Interviewer: The target is a glutaredoxin domain-containing protein from the PVC group.

Target sequence: MAAKYQIKVFGKQGCDKCHTLNQRLDKLLAKDEYADFDKIYCDVETIDGLVAFSEAECINPSRIPAMIVGEWSEDKGEYTLVDTKQPGAKDAICKKAKLYQYIGLQTDYSDVGKGVISPKMIQSVLAEASA

Starting minibinder: DKVAERLLLEIYRELEDDIVKDVKKELIEILEKNKDKMTEKKLRIIKEAIKKYVKDAREYEKKKKNQ

A model of the two together, with the target as the first chain:
């Protein structure tokens, strides 16, 4: 039975921050409160990973890691991206650009974001997806 | 095949816009490494995402200048 939600993690081989995000998600998703979530890793240097990245409208491969949350659609037999109630950046890091139409996170390497995706940011995104 | 080649050229044209210069080089490298595996459907998805990125980036720059 497919999980209700699927997290797509966007990264590439040799990306330490991508590894860190993936490991943080593995640790979070081992908890019972996240039993409805599953995770897949999308390598943006492959065609299928780049296509998934493009479907999330997160086309800047220099701003990895990123993650988005999809919801299982019985009608389509696939995960579909979940629109955010406030299009554009939901958190302070992404609010300056309309790169996030969907519930998710992308790394901000500027002096504002400092290349950090924290556990609290991840938990906030997952809470939004399941609300 | 001929449609896929045309779509790839259209994608490269979209990437010539100065607003996306920071993403251009890496995206072209990924596309060139994988062009034998591209289909019309996959290329259309990538093209539309790039078009939207360019549009959103220009709208952001306009709002930034007006503040």
């Amino acid at each position: 039975m497919a999980a209700k939600y699927q997290i797509k993690v966007f990264g590439k081989q040799g990306c330490d921050k991508c590894h860190t995000l993936n490991q943080r998600l593995d640790k979070l998703l081992a908890k019972d409160e996240y039993a409805d979530f599953d995770k897949i890793y999308c390598d943006v240097e492959t065609i299928d990973g780049l296509v998934a990245f493009s479907e999330a409208e997160c086309i800047n491969p220099s701003r990895i890691p990123a993650m988005i949350v999809g919801e299982w659609s019985e009608d389509k037999g696939e995960y579909t991206l979940v629109d955010t109630k406030q299009p554009g950046a939901k958190d302070a890091i992404c609010k300056k650009a309309k790169l996030y139409q969907y519930i998710g996170l992308q790394t901000d390497y500027s002096d504002v974001g400092k290349g950090v995706i924290s556990p609290k940011m991840i938990q906030s995104v997952l809470a939004e997806a399941s609300a | 095949d001929k449609v896929a080649e045309r779509l790839l050229l259209e994608i490269y044209r979209e990437l010539e816009d100065d607003i996306v210069k920071d993403v251009k080089k890496e995206l072209i490298e990924i596309l060139e490494k994988n062009k034998d595996k591209m289909t019309e459907k996959k290329l259309r998805i990538i093209k539309e995402a790039i078009k939207k990125y360019v549009k959103d980036a220009r709208e952001y720059e306009k709002k930034k200048k007006n503040q």

How does this design sit?

Designer: Its second and third helices lie across a target helix and the neighboring loops. Binder L27, I30, I46, I50 and Y53 cover a hydrophobic patch that includes target L50, V51, I59 and P61. Binder E26 and K42 form salt bridges with target K12 and D48, respectively. All structures and outcomes here come from prediction, not measurement, and real binding may differ.

Interviewer: What does V23I+K35R do to the binder?

Designer: Loop residue V23 rests against target N60, while K35 has no lasting contact. Predicted affinity increases, making this mutant the running best. I23 also reaches target P61, and binder Y53 now meets N60. R35 stays free, so the extra carbon at 23 may improve the fit, though neither substitution is tested alone.

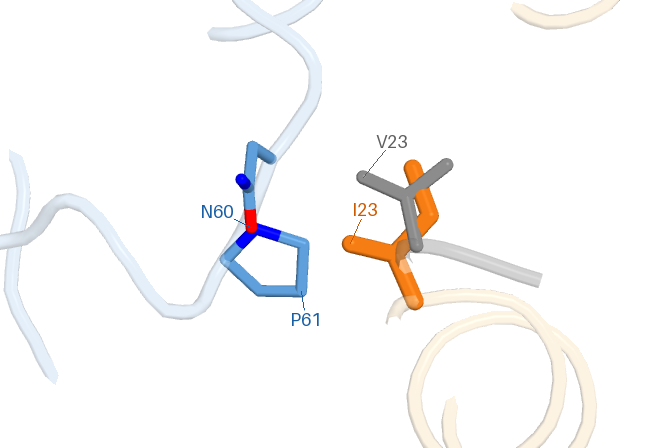
V23I beside target N60 and P61, with the old side chain gray, the new one orange and target residues blue. Only one of the repeated predictions is pictured each time, with dashes for its possible hydrogen bonds; the description keeps to bonds found in a majority of the models.

Interviewer: And E26I+K42Y, which replaces both salt-bridging residues?

Designer: Besides those bridges, E26 touches target P61 and K42 touches V51. Predicted affinity decreases sharply. I26 keeps P61, and Y42 hydrogen-bonds to D48 while meeting I47 and V51. But both charge pairs vanish, and binder N34 releases target E45 and T46. The new contacts probably cannot compensate.

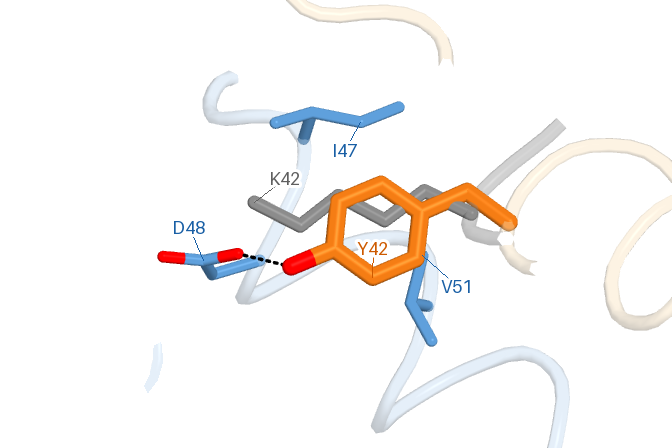
K42Y with target I47, D48 and V51.

Interviewer: How about E26W+I46V?

Designer: E26 again pairs with target K12, and I46 lies against target L50 and V51. The calculation strongly disfavors this mutant. W26 spreads over target V44, L50, F53 and P61 but forfeits the bridge, and the shorter V46 misses V51. Binder L27 and N34 also lose contacts, suggesting that the bulky ring disturbs its helix's seating.

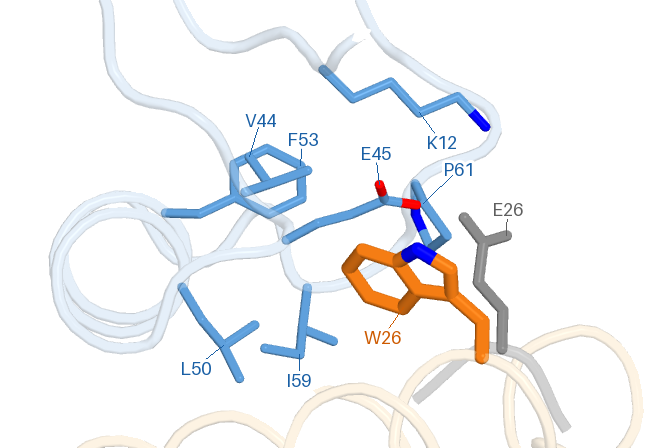
E26W among target K12, V44, E45, L50, F53, I59 and P61.

Interviewer: What happens with M38D+D56E?

Designer: Loop residue M38 touches target I47, and D56 touches target K96. The pair is expected to reduce affinity greatly, and the model cannot place the binder reliably. Aspartate may be a poor neighbor for hydrophobic I47 and acidic D48, but that is conjecture.

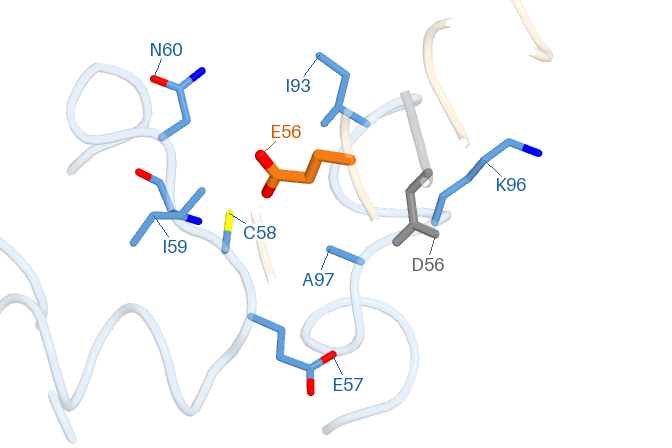
D56E laid onto the earlier design's pose, with target E57, C58, I59, N60, I93, K96 and A97.

Interviewer: And Y53N+E59D?

Designer: Y53 spans target I59, N60 and I93, while binder E59 has no regular partner. Predicted affinity decreases. N53 retains only I59, which binder L27 stops touching. Since D59 remains free, losing the broad aromatic surface is the likelier cause.

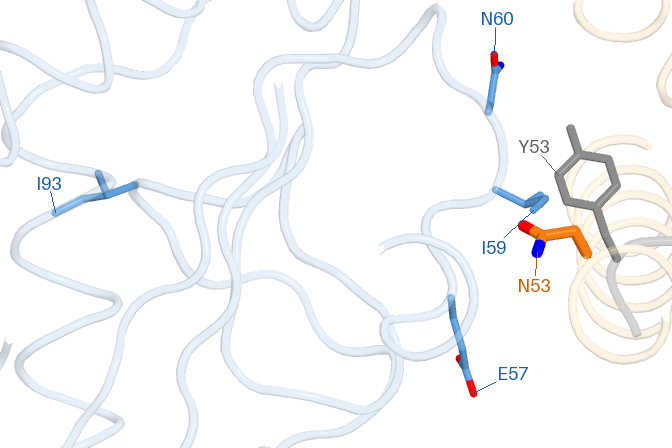
Y53N near target E57, I59, N60 and I93.

Interviewer: What about K37W+K42L?

Designer: K37 leans on target I47, and K42 contacts D48 and V51. Predicted affinity falls steeply, and no dependable binding arrangement emerges. Leucine cannot form the salt bridge and tryptophan may crowd I47, but their effects cannot be separated.

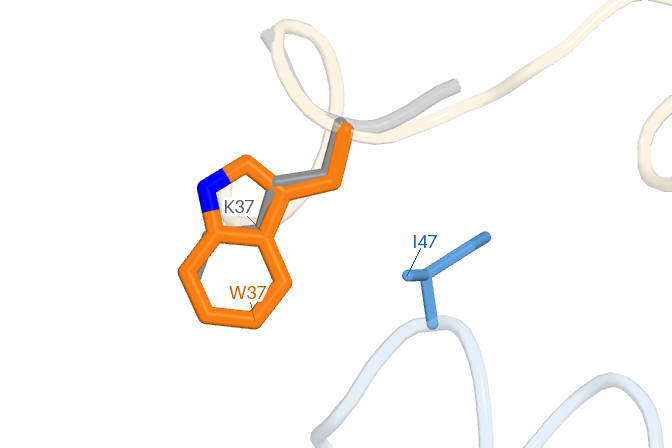
K37W laid onto the earlier design's pose, beside target I47.

Interviewer: How does I23W+I46Q fare?

Designer: I23 touches target N60 and P61, and I46 covers L50 and V51. This mutant is heavily disfavored by the calculation. W23 adds target I59, Q46 hydrogen-bonds to S54, and new contacts appear elsewhere. However, position 46 loses V51 and binder Y53 loses N60. A polar amide on the hydrophobic patch may cost more than its hydrogen bond repays.

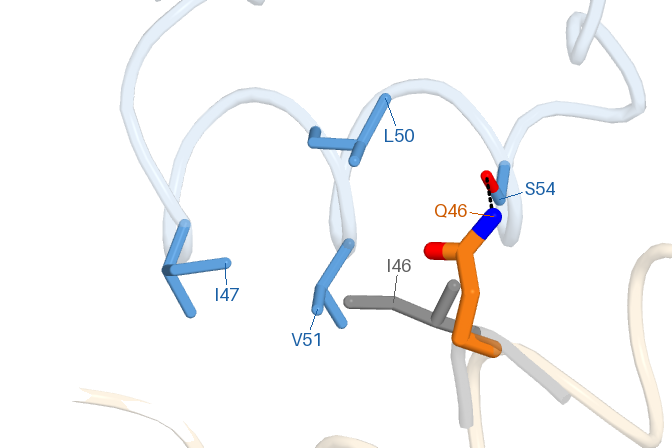
I46Q with target I47, L50, V51 and S54.

Interviewer: And K52R+D56E?

Designer: K52 lies against target E57, and D56 against K96. Predicted affinity is essentially unchanged, so the running best stays. R52 keeps E57, while E56 shifts to target A97. Both substitutions preserve charge, which may explain the tolerance. This also points toward M38D as the trouble in M38D+D56E.

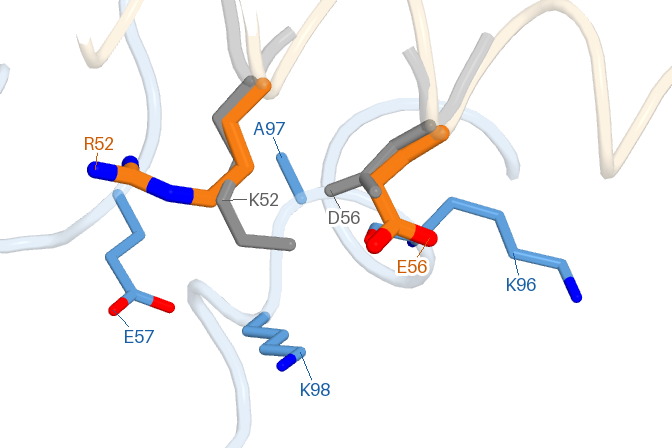
K52R and D56E near target E57, K96, A97 and K98.

Interviewer: What comes of I46Y+D56M?

Designer: I46 sits on target L50 and V51, and D56 meets K96. A large drop in affinity is predicted, with the binder's placement left uncertain. Tyrosine may be too big for the space at 46, though removing an acid beside K96 could also matter.

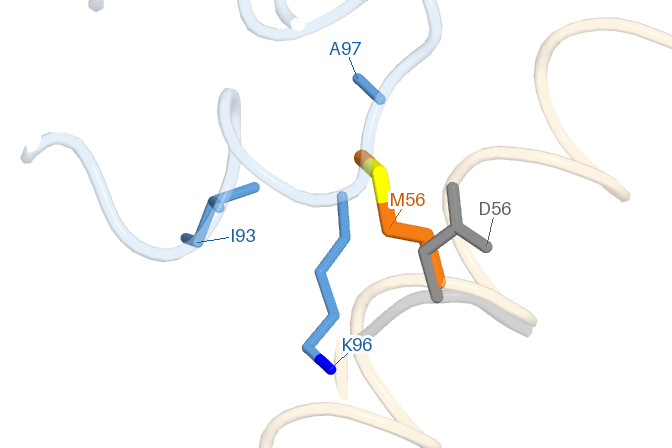
D56M laid onto the earlier design's pose, with target I93, K96 and A97.

Interviewer: And I23N+I45F?

Designer: I23 contacts target N60 and P61, while I45 lies along target V51, S54 and E55. The calculation disfavors this mutant by a wide margin and finds no convincing pose. Asparagine gives up hydrophobic surface and phenylalanine adds rigid bulk, so either might spoil the fit.

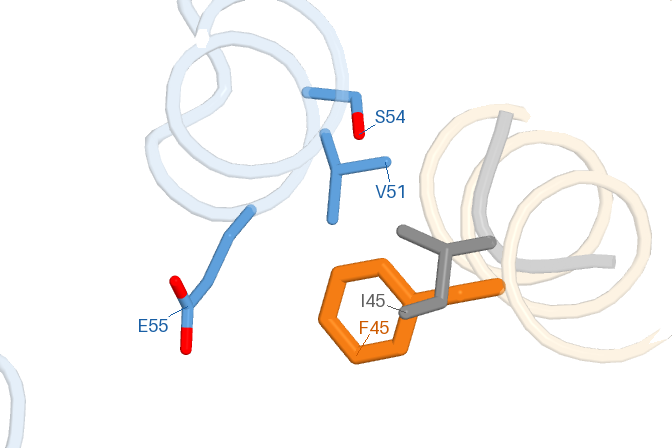
I45F beside target V51, S54 and E55.

Interviewer: K42E+D56E includes a charge reversal. What follows?

Designer: K42 pairs with target D48 and touches V51, and D56 touches K96. This mutant is expected to reduce affinity. E42 keeps V51 but puts a negative charge near D48. E56 has no stable partner, and binder N34 and K52 each lose a contact. Because D56E is tolerated alongside K52R, repulsion replacing attraction at 42 is the likelier explanation.

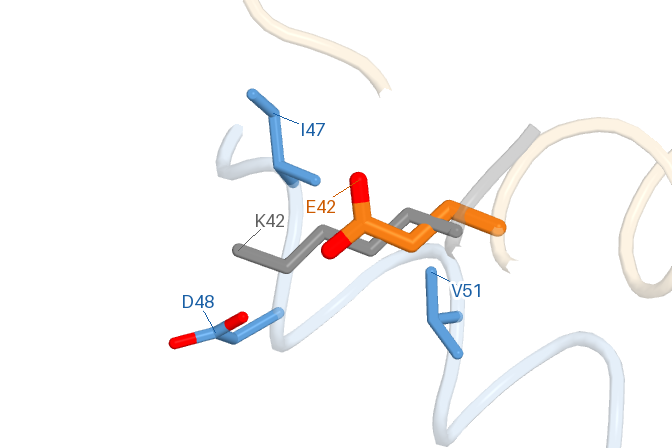
K42E facing target I47, D48 and V51.

Interviewer: What about I30L+K52N?

Designer: I30 rests on target E45, and K52 on E57. Predicted affinity decreases substantially. L30 adds target T46 and L50, and binder E59 gains a bridge to K96, but N52 only grazes E57. Binder E26 loses its K12 bridge and L27 loses I59, so leucine's different branching may shift the helix.

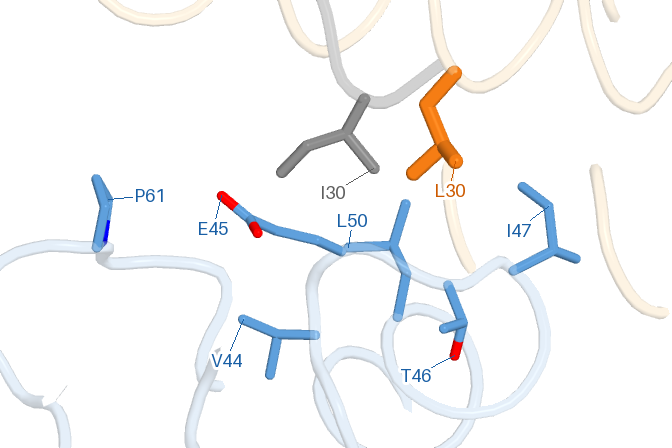
I30L among target V44, E45, T46, I47, L50 and P61.

Interviewer: And L27E+Y60I?

Designer: L27 covers target I59 and P61, while Y60 touches target A92. Expected affinity is much lower. E27 merely brushes L50, I60 finds no consistent partner, and binder K52 leaves E57. A carboxylate probably suits this hydrophobic patch poorly, although the missing tyrosine may contribute.

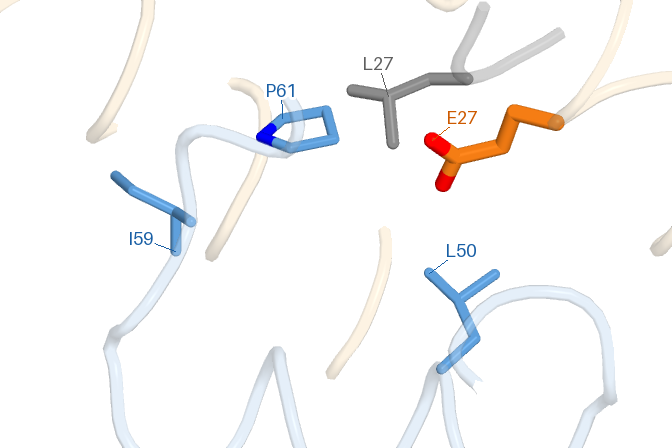
L27E with target L50, I59 and P61.

Interviewer: How does N34S+K42Q turn out?

Designer: N34 hydrogen-bonds to the backbone of target E45 and I47 and lies against T46 and I47. K42 contacts D48 and V51. The calculation weighs heavily against this pair. S34 only touches I47, and Q42 only V51. Serine seems too short to reach the backbone, and glutamine lacks the charge for a salt bridge.

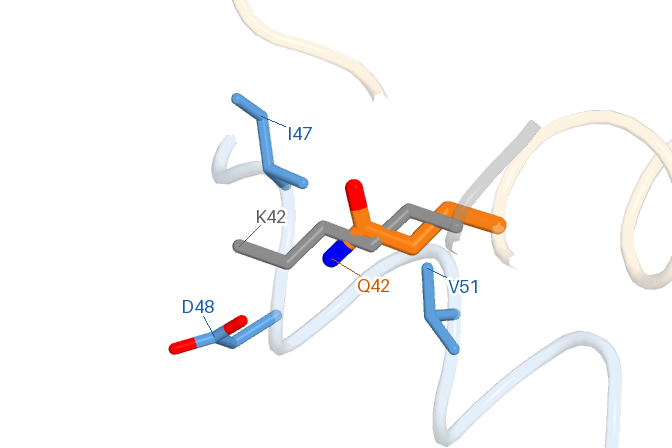
K42Q near target I47, D48 and V51.

Interviewer: And A4V+K33R?

Designer: A4, in the first helix, has no persistent target contact, and K33 just skims target E45. The pair is expected to enhance affinity and becomes the running best. V4 remains away from the target, R33 still only skims E45, and binder M38 loses I47. These contacts do not explain the gain.

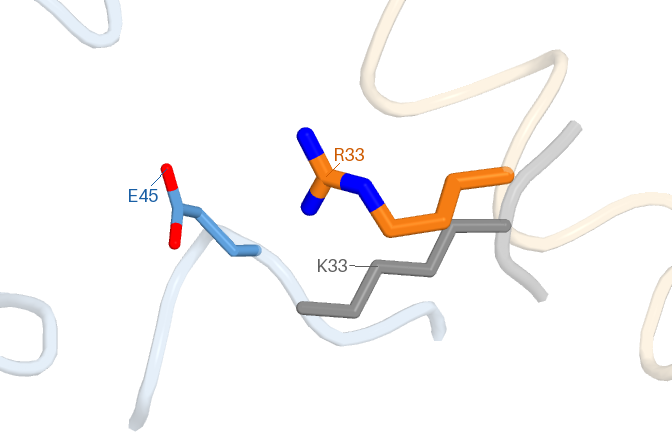
K33R beside target E45.

Interviewer: What does N34F+K42T do?

Designer: N34 hydrogen-bonds to the target's E45 backbone and touches T46 and I47, while K42 meets I47, V51 and D48. Predicted affinity drops markedly, and the complex has no well-defined arrangement. Phenylalanine's side chain cannot make that hydrogen bond and threonine cannot make the salt bridge, so two polar anchors are probably lost together.

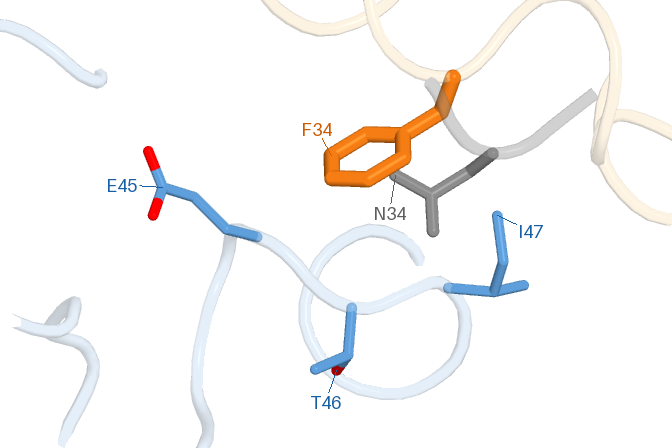
N34F with target E45, T46 and I47.

Interviewer: Which design is best overall?

Designer: The one carrying A4V+V23I+K33R+K35R. Its predicted affinity is far higher than the starting design's, and its interface is modelled with confidence.

Final sequence: DKVVERLLLEIYRELEDDIVKDIKKELIEILERNRDKMTEKKLRIIKEAIKKYVKDAREYEKKKKNQ

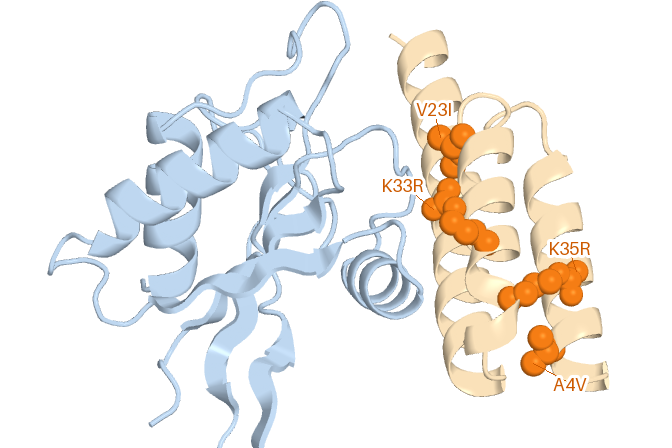
The whole final complex, with the target pale blue, the binder pale orange and side chains that differ from the start as orange spheres.

Interviewer: So what does this target want from a binder?

Designer: The predictions favor a closely fitted hydrophobic center. That means binder L27 and I50 on target I59, L27 and I30 on P61, I45 on V51, and I46 on L50 and V51. They also favor a modest aliphatic residue at binder 23 and an aromatic at 53, both beside target N60.

Around that center, they favor an acid at binder 26 for target K12, lysine at 42 for D48, a long basic residue at 52 for E57, and asparagine at 34 for the E45 backbone.

Since the substitutions come in pairs, individual preferences remain inferences. Still, the calculation disfavors mutants that remove those polar anchors, put polar groups on the hydrophobic patch, or force large rings into closely packed positions, even when they add contacts.